Side-chain preferences of a minibinder against a DUF2505 protein

The target was a DUF2505 domain-containing protein from Nevskiales: MKHASTSRYPAPAEVVMKMFADPAFHTRKLDALGMAGKYEVLEQGVQGDEFFIRIERKVPISLPGMKKGAGESSVAHEERWNTKSRTGKVQVETRGIPVAISCTASVRDEGEGAVVQYDWLIESSLPLVGGTLEKFVVADMNGRAEQETQAGIDQLSNYR

The starting design was an 85-residue minibinder: LLEGLSEDQRISILRSHLRIYRDHPSEKNARVMVKFFESMGYNFDQVIEVLEREIALSTDEAEREELKELKGIAERFKRVAEEMQ

Backbone model:
């Protein structure tokens, strides 16, 4: 399932890209979203113009009808940004939910601010249930988008 | 994952999966759905309790009738799960 979204930042694309290419931004964002002590940075670095970070977090999955404590999942999030082209790639791996999540992204100027374009691909090959799982993953992403963008906006002053 | 969903959306996940079986009923698909529900961490007694609560809260007759049908599917899944053990 393809899903496109945008996030807008009240700062130039140069500032937003500098922020995205800082490992401390990613961890401060997670802390601001209530994930302090619930994640681990597995890997980070820079190779030429490419920034890379890989973060694992423990996510309690609690849906109506689930056993208490049965639904903890590990989510591995990889993110890459080319700081010259201002393009990025995201890969998300989950344990226990058989969905492949990937994204290509770009950052560009928009007036005095910037817009980040995300082009997501959400795929499940499960018989019967795959398409429904894809739809719920997209609904989850949409439900989190505003809060995640605001957490980034709140950090922009560190990069101006 | 699934952290961005409202409580109504979370219940909608459960209803949507039960509707998949409703729309494709067979002994094979019942076993597929039971394995899926168990792999996700569902407990069928708790699923039935959730549906009973939703039936009691509904003010729409058509919705209540669908919820009763979905409850019957969850009860079938409970029996299938017991047979598979």
């Amino acid at each position: 399932m393809k899903h496109a979204s945008t996030s807008r930042y009240p700062a130039p694309a140069e500032v937003v890209m500098k922020m995205f290419a800082d490992p401390a931004f990613h961890t401060r964002k997670l802390d601001a979203l209530g994930m302090a002590g619930k994640y681990e940075v597995l890997e980070q670095g820079v190779q030429g113009d490419e920034f890379f970070i890989r973060i694992e977090r423990k996510v309690p999955i609690s849906l109506p009808g689930m056993k208490k404590g049965a639904g903890e999942s590990s989510v591995a999030h990889e993110e890459r940004w080319n700081t010259k082209s201002r393009t990025g790639k995201v890969q998300v791996e989950t344990r226990g939910i058989p969905v492949a999540i990937s994204c290509t992204a770009s950052v560009r100027d928009e007036g005095e601010g910037a817009v980040v374009q995300y082009d997501w691909l959400i795929e499940s090959s499960l018989p019967l249930v795959g398409g429904t799982l894809e739809k719920f993953v997209v609904a989850d992403m949409n439900g989190r988008a505003e809060q995640e963008t605001q957490a980034g906006i709140d950090q922009l002053s560190n990069y101006r | 994952l699934l952290e961005g969903l409202s409580e109504d959306q979370r219940i909608s996940i459960l209803r949507s999966h039960l509707r998949i079986y409703r729309d494709h009923p067979s002994e094979k698909n019942a076993r597929v759905m039971v394995k899926f529900f168990e792999s996700m961490g569902y407990n069928f007694d708790q699923v039935i309790e959730v549906l009973e609560r939703e039936i009691a809260l509904s003010t729409d007759e058509a919705e209540r009738e669908e919820l009763k049908e979905l409850k019957g599917i969850a009860e079938r899944f409970k029996r299938v799960a017991e047979e598979m053990q």

The site on the target combined a helix bearing V129, T132, L133, F136 and D140, the preceding loop from L126 to L128, and a strand and loop running from R57 to K67. Target T94 and I97 lay nearby. All structures and binding outcomes described here were computed predictions, not measurements. Each variant was made from, and compared with, the best design so far, called the baseline.

1. I20→W underperformed the starting design in silico. Neither isoleucine nor tryptophan at this position in the binder's first helix gave a reliable placement on the target, so contacts could not explain the difference.

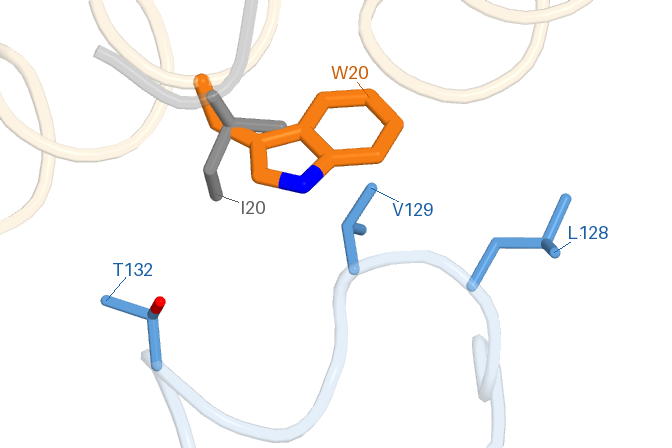
I20→W with target L128, V129 and T132, showing the old side chain in gray, the new one in orange and target residues in blue. Only one of the repeated predictions is pictured each time, with dashes for its possible hydrogen bonds; some don't hold up in repeat predictions, and the text doesn't count them.

2. I20→T raised computed binding and became the baseline. The binder now took up a defined position, with T20 against target L128. A small polar side chain appeared to suit this spot better than a larger hydrophobic one.

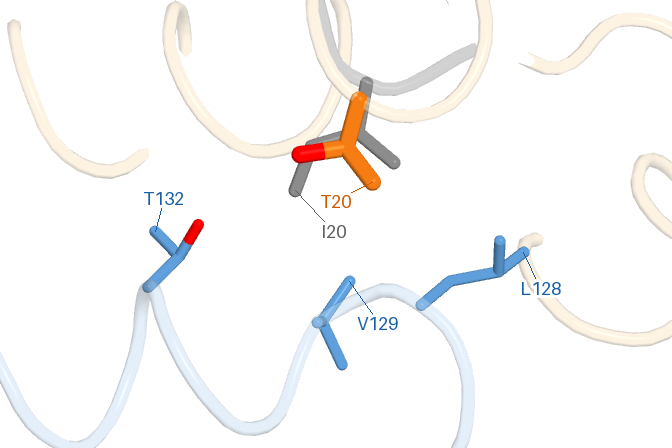
I20→T beside target L128, V129 and T132.

3. T20→D strengthened the modelled interaction and was carried forward. Aspartate kept the contact with target L128, added target V129 and formed a hydrogen bond to target T132. Its carboxylate is a good acceptor for a threonine hydroxyl, which plausibly explained the gain.

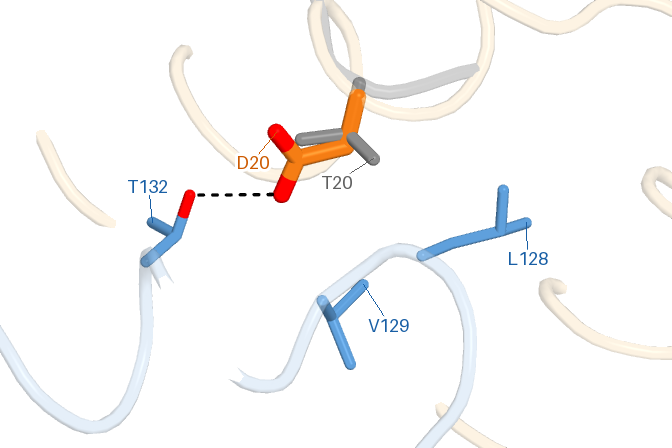
T20→D with target L128, V129 and T132.

4. I13→T lowered computed binding. In the first helix, isoleucine had touched both L63 and F136 of the target, whereas threonine reached only the latter. Contacts from binder L2 to target I97 and binder M40 to target M66 also disappeared. Threonine was probably too small and polar to span these hydrophobic surfaces.

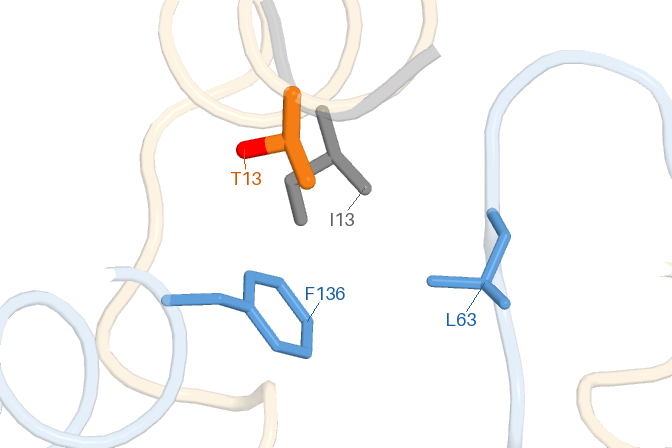
I13→T with target L63 and F136.

5. N29→T made the design far less likely to bind, by the model. Asparagine in the second helix had rested against target L128, and the variant could not be placed reliably. Threonine's shorter reach or its branching near the helical backbone may have been responsible.

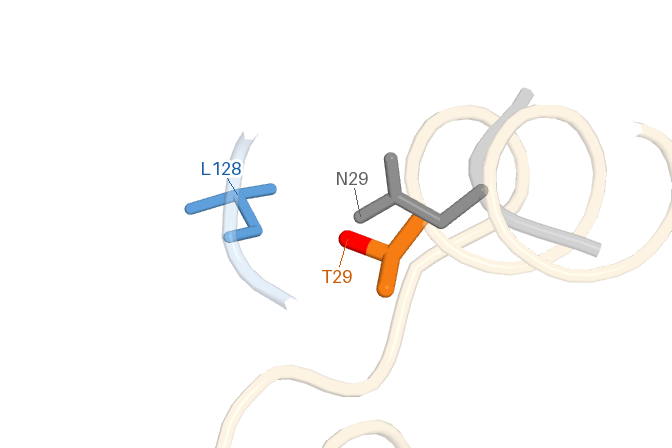
N29→T beside target L128.

6. F36→W underperformed by a wide margin in silico. Phenylalanine in the second helix had met target L126 and V129, but with tryptophan no dependable complex emerged. The larger ring system may not have fitted against this patch.

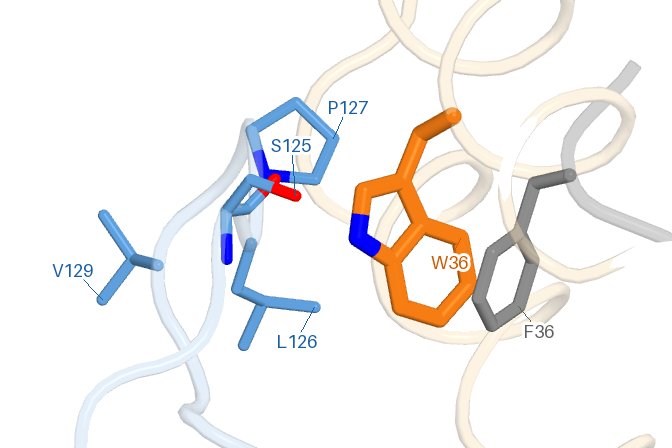
F36→W with target S125, L126, P127 and V129.

7. G41→V sharply weakened the modelled interaction. This loop glycine had made a backbone hydrogen bond with the backbone of target K67, and valine left the binder's placement uncertain. Glycine permits backbone angles that valine resists, and the pairing may have needed them.

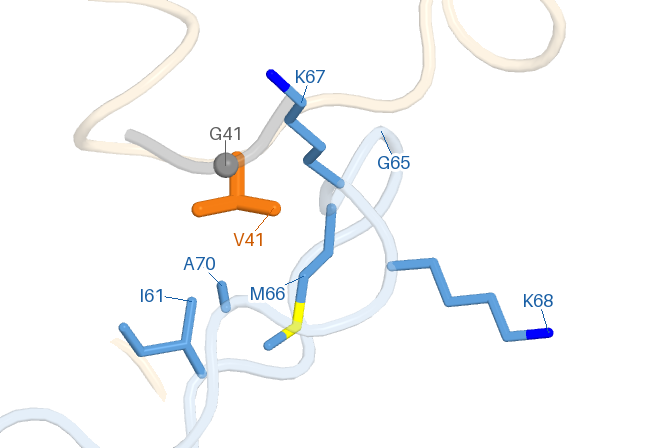
G41→V with target residues including G65, M66 and K67.

8. R10→L brought computed binding down steeply. Leucine touched target L63 and P64 from the first helix, as arginine had. Elsewhere, binder S12 lost target F136, binder I13 lost target L63 while binder Y42 gained it, and binder M40 switched from target M66 to I97. These shifts did not clearly explain so large a drop.

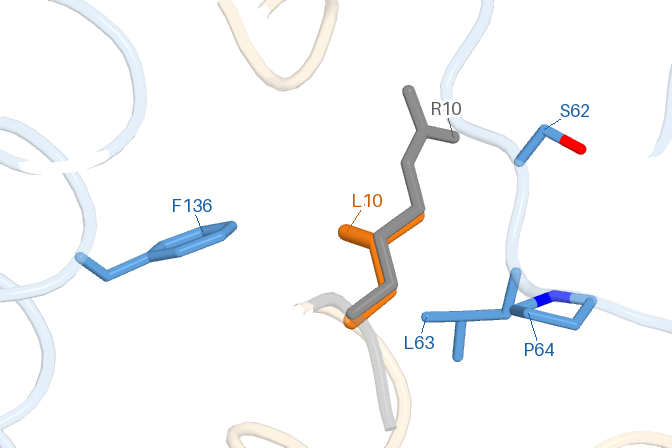
R10→L with target S62, L63, P64 and F136.

9. M33→W left the design much less likely to bind, by the model. Methionine in the second helix had lain against target L128 and V129, whereas the variant had no trustworthy pose. A rigid, bulky ring perhaps could not occupy the space used by a flexible chain.

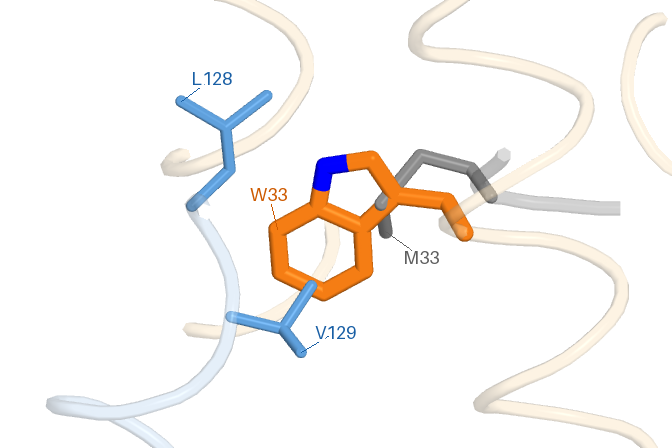
M33→W beside target L128 and V129.

10. L1→R underperformed in silico. The terminal leucine had contacted target T94 and I97, but arginine only grazed target V59. Binder L5 gained target F136 while binder S12 lost it, binder L2 left target I97, and binder E3 lost its salt bridge to target R57. A charge here seemed to unseat the N-terminal loop.

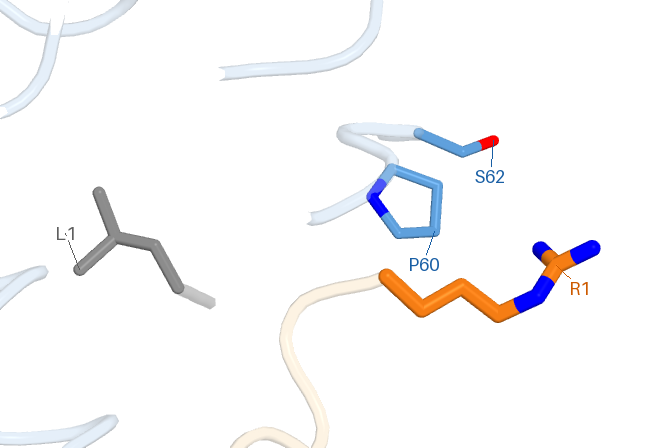
L1→R with target P60 and S62, the old binder overlaid on the new pose.

11. V32→F made the modelled interaction much stronger and joined D20 in the baseline. Valine in the second helix had scarcely reached target P127 and L128, while phenylalanine lay against both and against target V129. The ring probably covered hydrophobic surface that valine had left exposed.

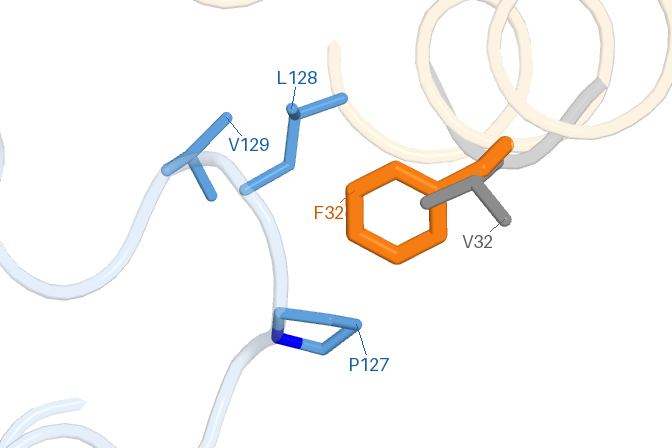
V32→F with target P127, L128 and V129.

12. L2→F left computed binding about level and was not kept. The ring retained target L63 and I97 and added packing against target F136, V137 and D140. However, its backbone hydrogen bond to target D140 disappeared, as did the bond from binder R10 to the backbone of target S62. Gains and losses may have cancelled.

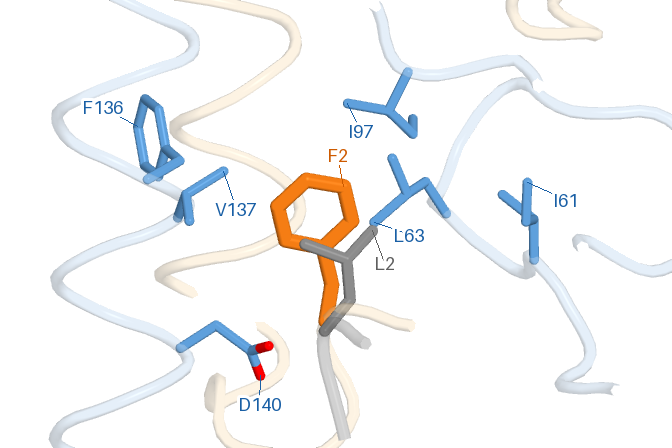
L2→F with target I61, L63, I97, F136, V137 and D140.

13. L1→M performed much like the baseline in silico, so leucine stayed. Methionine held target T94 but not I97, and the salt bridge from binder E3 to target R57 was lost. Neither lost contact seemed essential in this setting.

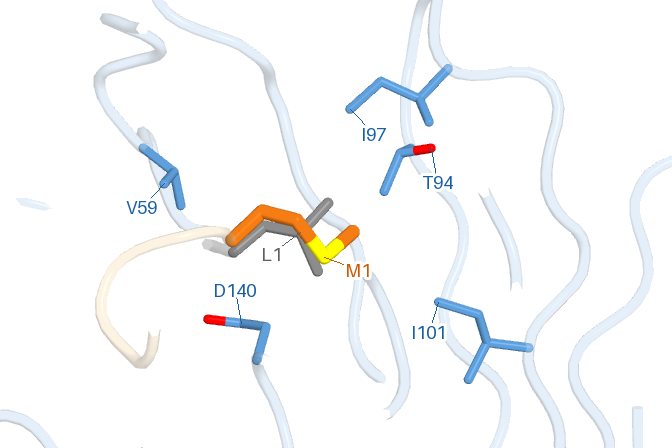
L1→M with target V59, T94, I97, I101 and D140.

14. D20→I greatly reduced computed binding. Isoleucine touched target T132 but could not replace the side-chain hydrogen bond, and it lost target L128 and V129. Binder E3 and S12 parted from target R57 and F136, respectively, although binder Y42 gained target L63. The apparent preference for a polar residue thus persisted with binder F32 present.

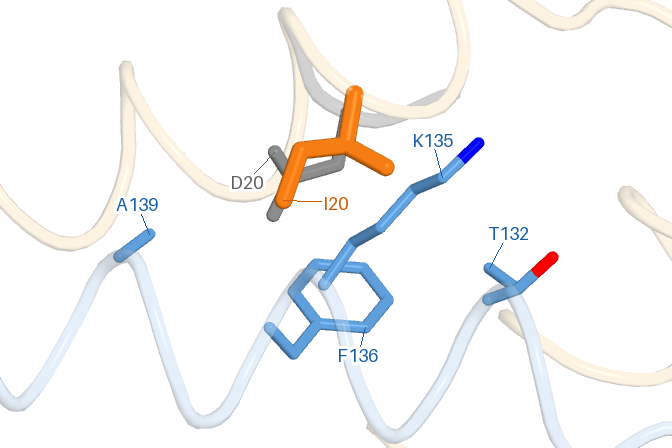
D20→I with target T132, K135, F136 and A139, the old binder overlaid on the new pose.

15. I13→F outperformed the baseline in silico and was retained. Phenylalanine kept target L63 and F136 and also reached target L133. Binder L5 gained target F136 and binder H17 gained target V129, while binder L2 lost target L63. Together with the threonine variant, this suggested that hydrophobic bulk was favored at position 13.

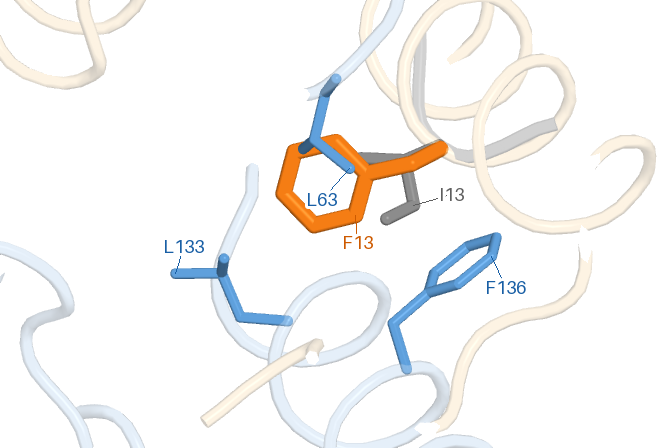
I13→F with target L63, L133 and F136.

16. E3→Y made the modelled interaction far weaker. Glutamate had formed a salt bridge with target R57, touched target V59 and bonded through its backbone to target D140. Tyrosine instead contacted target L30, L33, M35, R57, R144 and E148, hydrogen bonding to the last. Despite some gains elsewhere, binder L1, L2 and G4 lost target T94, I97 and D140, respectively. The ring apparently drew the N-terminal loop into a less favorable position.

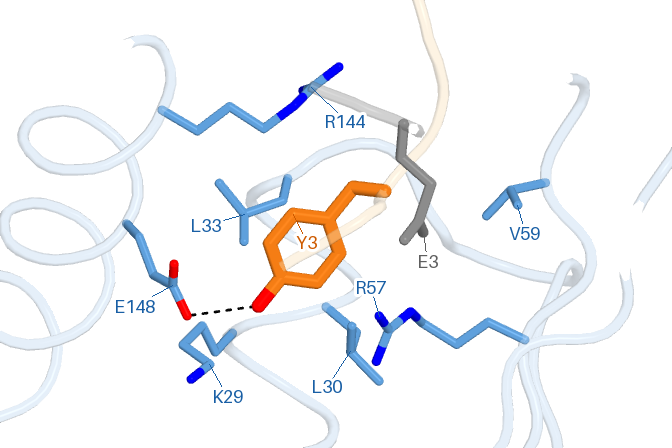
E3→Y with target residues including L30, L33, R57, R144 and E148, the old binder overlaid on the new pose.

17. N43→D was about as likely to bind as the baseline, by the model, and was not adopted. Both loop residues touched target K67 and made a hydrogen bond between their backbone and that of target G65. That bond does not involve the side chain, which may explain the tolerance.

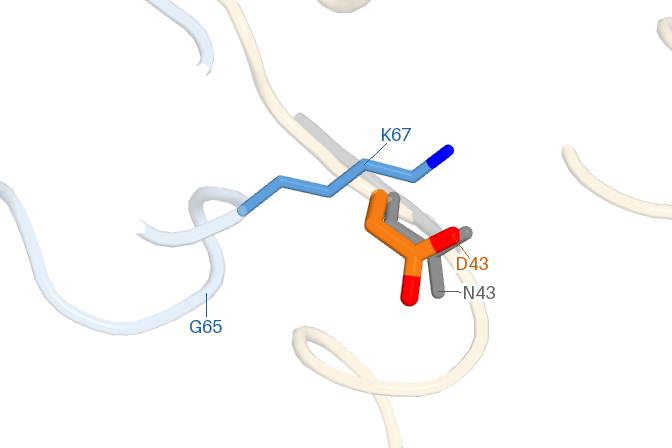
N43→D beside target G65 and K67.

18. S12→E left computed binding essentially unchanged, and serine remained. Either residue contacted target F136 from the first helix, and the added charge found no evident partner.

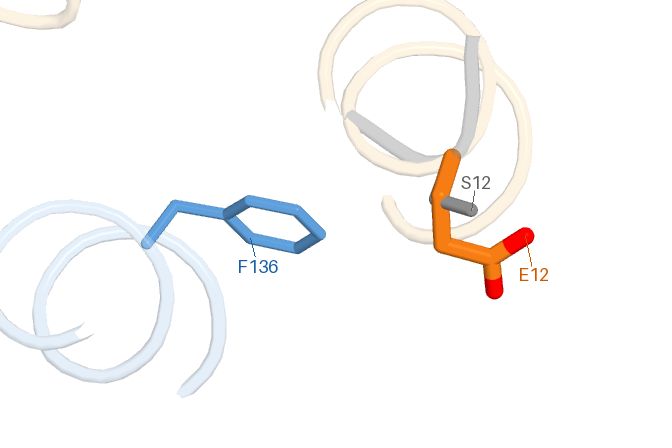
S12→E beside target F136.

The best design overall was variant 15, which carried I13→F + I20→D + V32→F, far outperformed the start in silico and had a confidently predicted interface: LLEGLSEDQRISFLRSHLRDYRDHPSEKNARFMVKFFESMGYNFDQVIEVLEREIALSTDEAEREELKELKGIAERFKRVAEEMQ

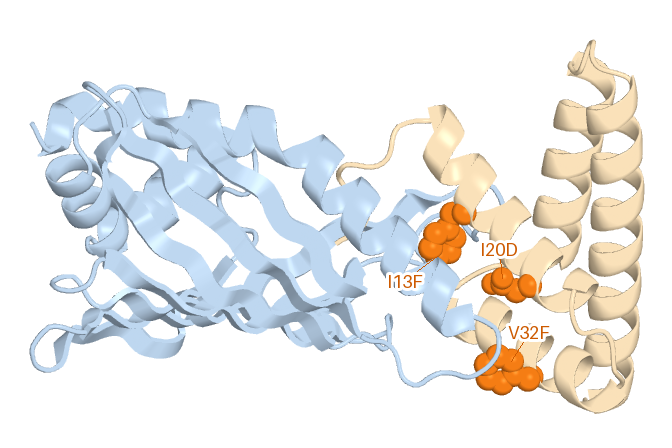
The final complex, with the target in pale blue, the binder in pale orange and side chains that differ from the start as orange spheres.

For this target, the predictions favored a binder that covered two hydrophobic patches and supplied a polar partner between them. Binder F13 spanned target L63, L133 and F136, while binder F32, M33 and F36 covered target L126 to V129, flanked by binder N29. Position 20 did best with aspartate, which hydrogen bonded to target T132. Backbone bonds tied binder G41 and N43 to target K67 and G65, and binder residues 2 to 4 to target D140. The predictions also favored keeping binder R10, E3 and a nonpolar first residue, while positions 2, 12 and 43 tolerated the replacements tried.

Aromatic rings raised computed binding at binder positions 13 and 32, where they extended existing hydrophobic contacts, but added bulk was no general advantage. The choices to avoid, by the model, were tryptophan at 20, 33 or 36, isoleucine at 20, threonine at 13 or 29, valine at 41, leucine at 10, arginine at 1 and tyrosine at 3.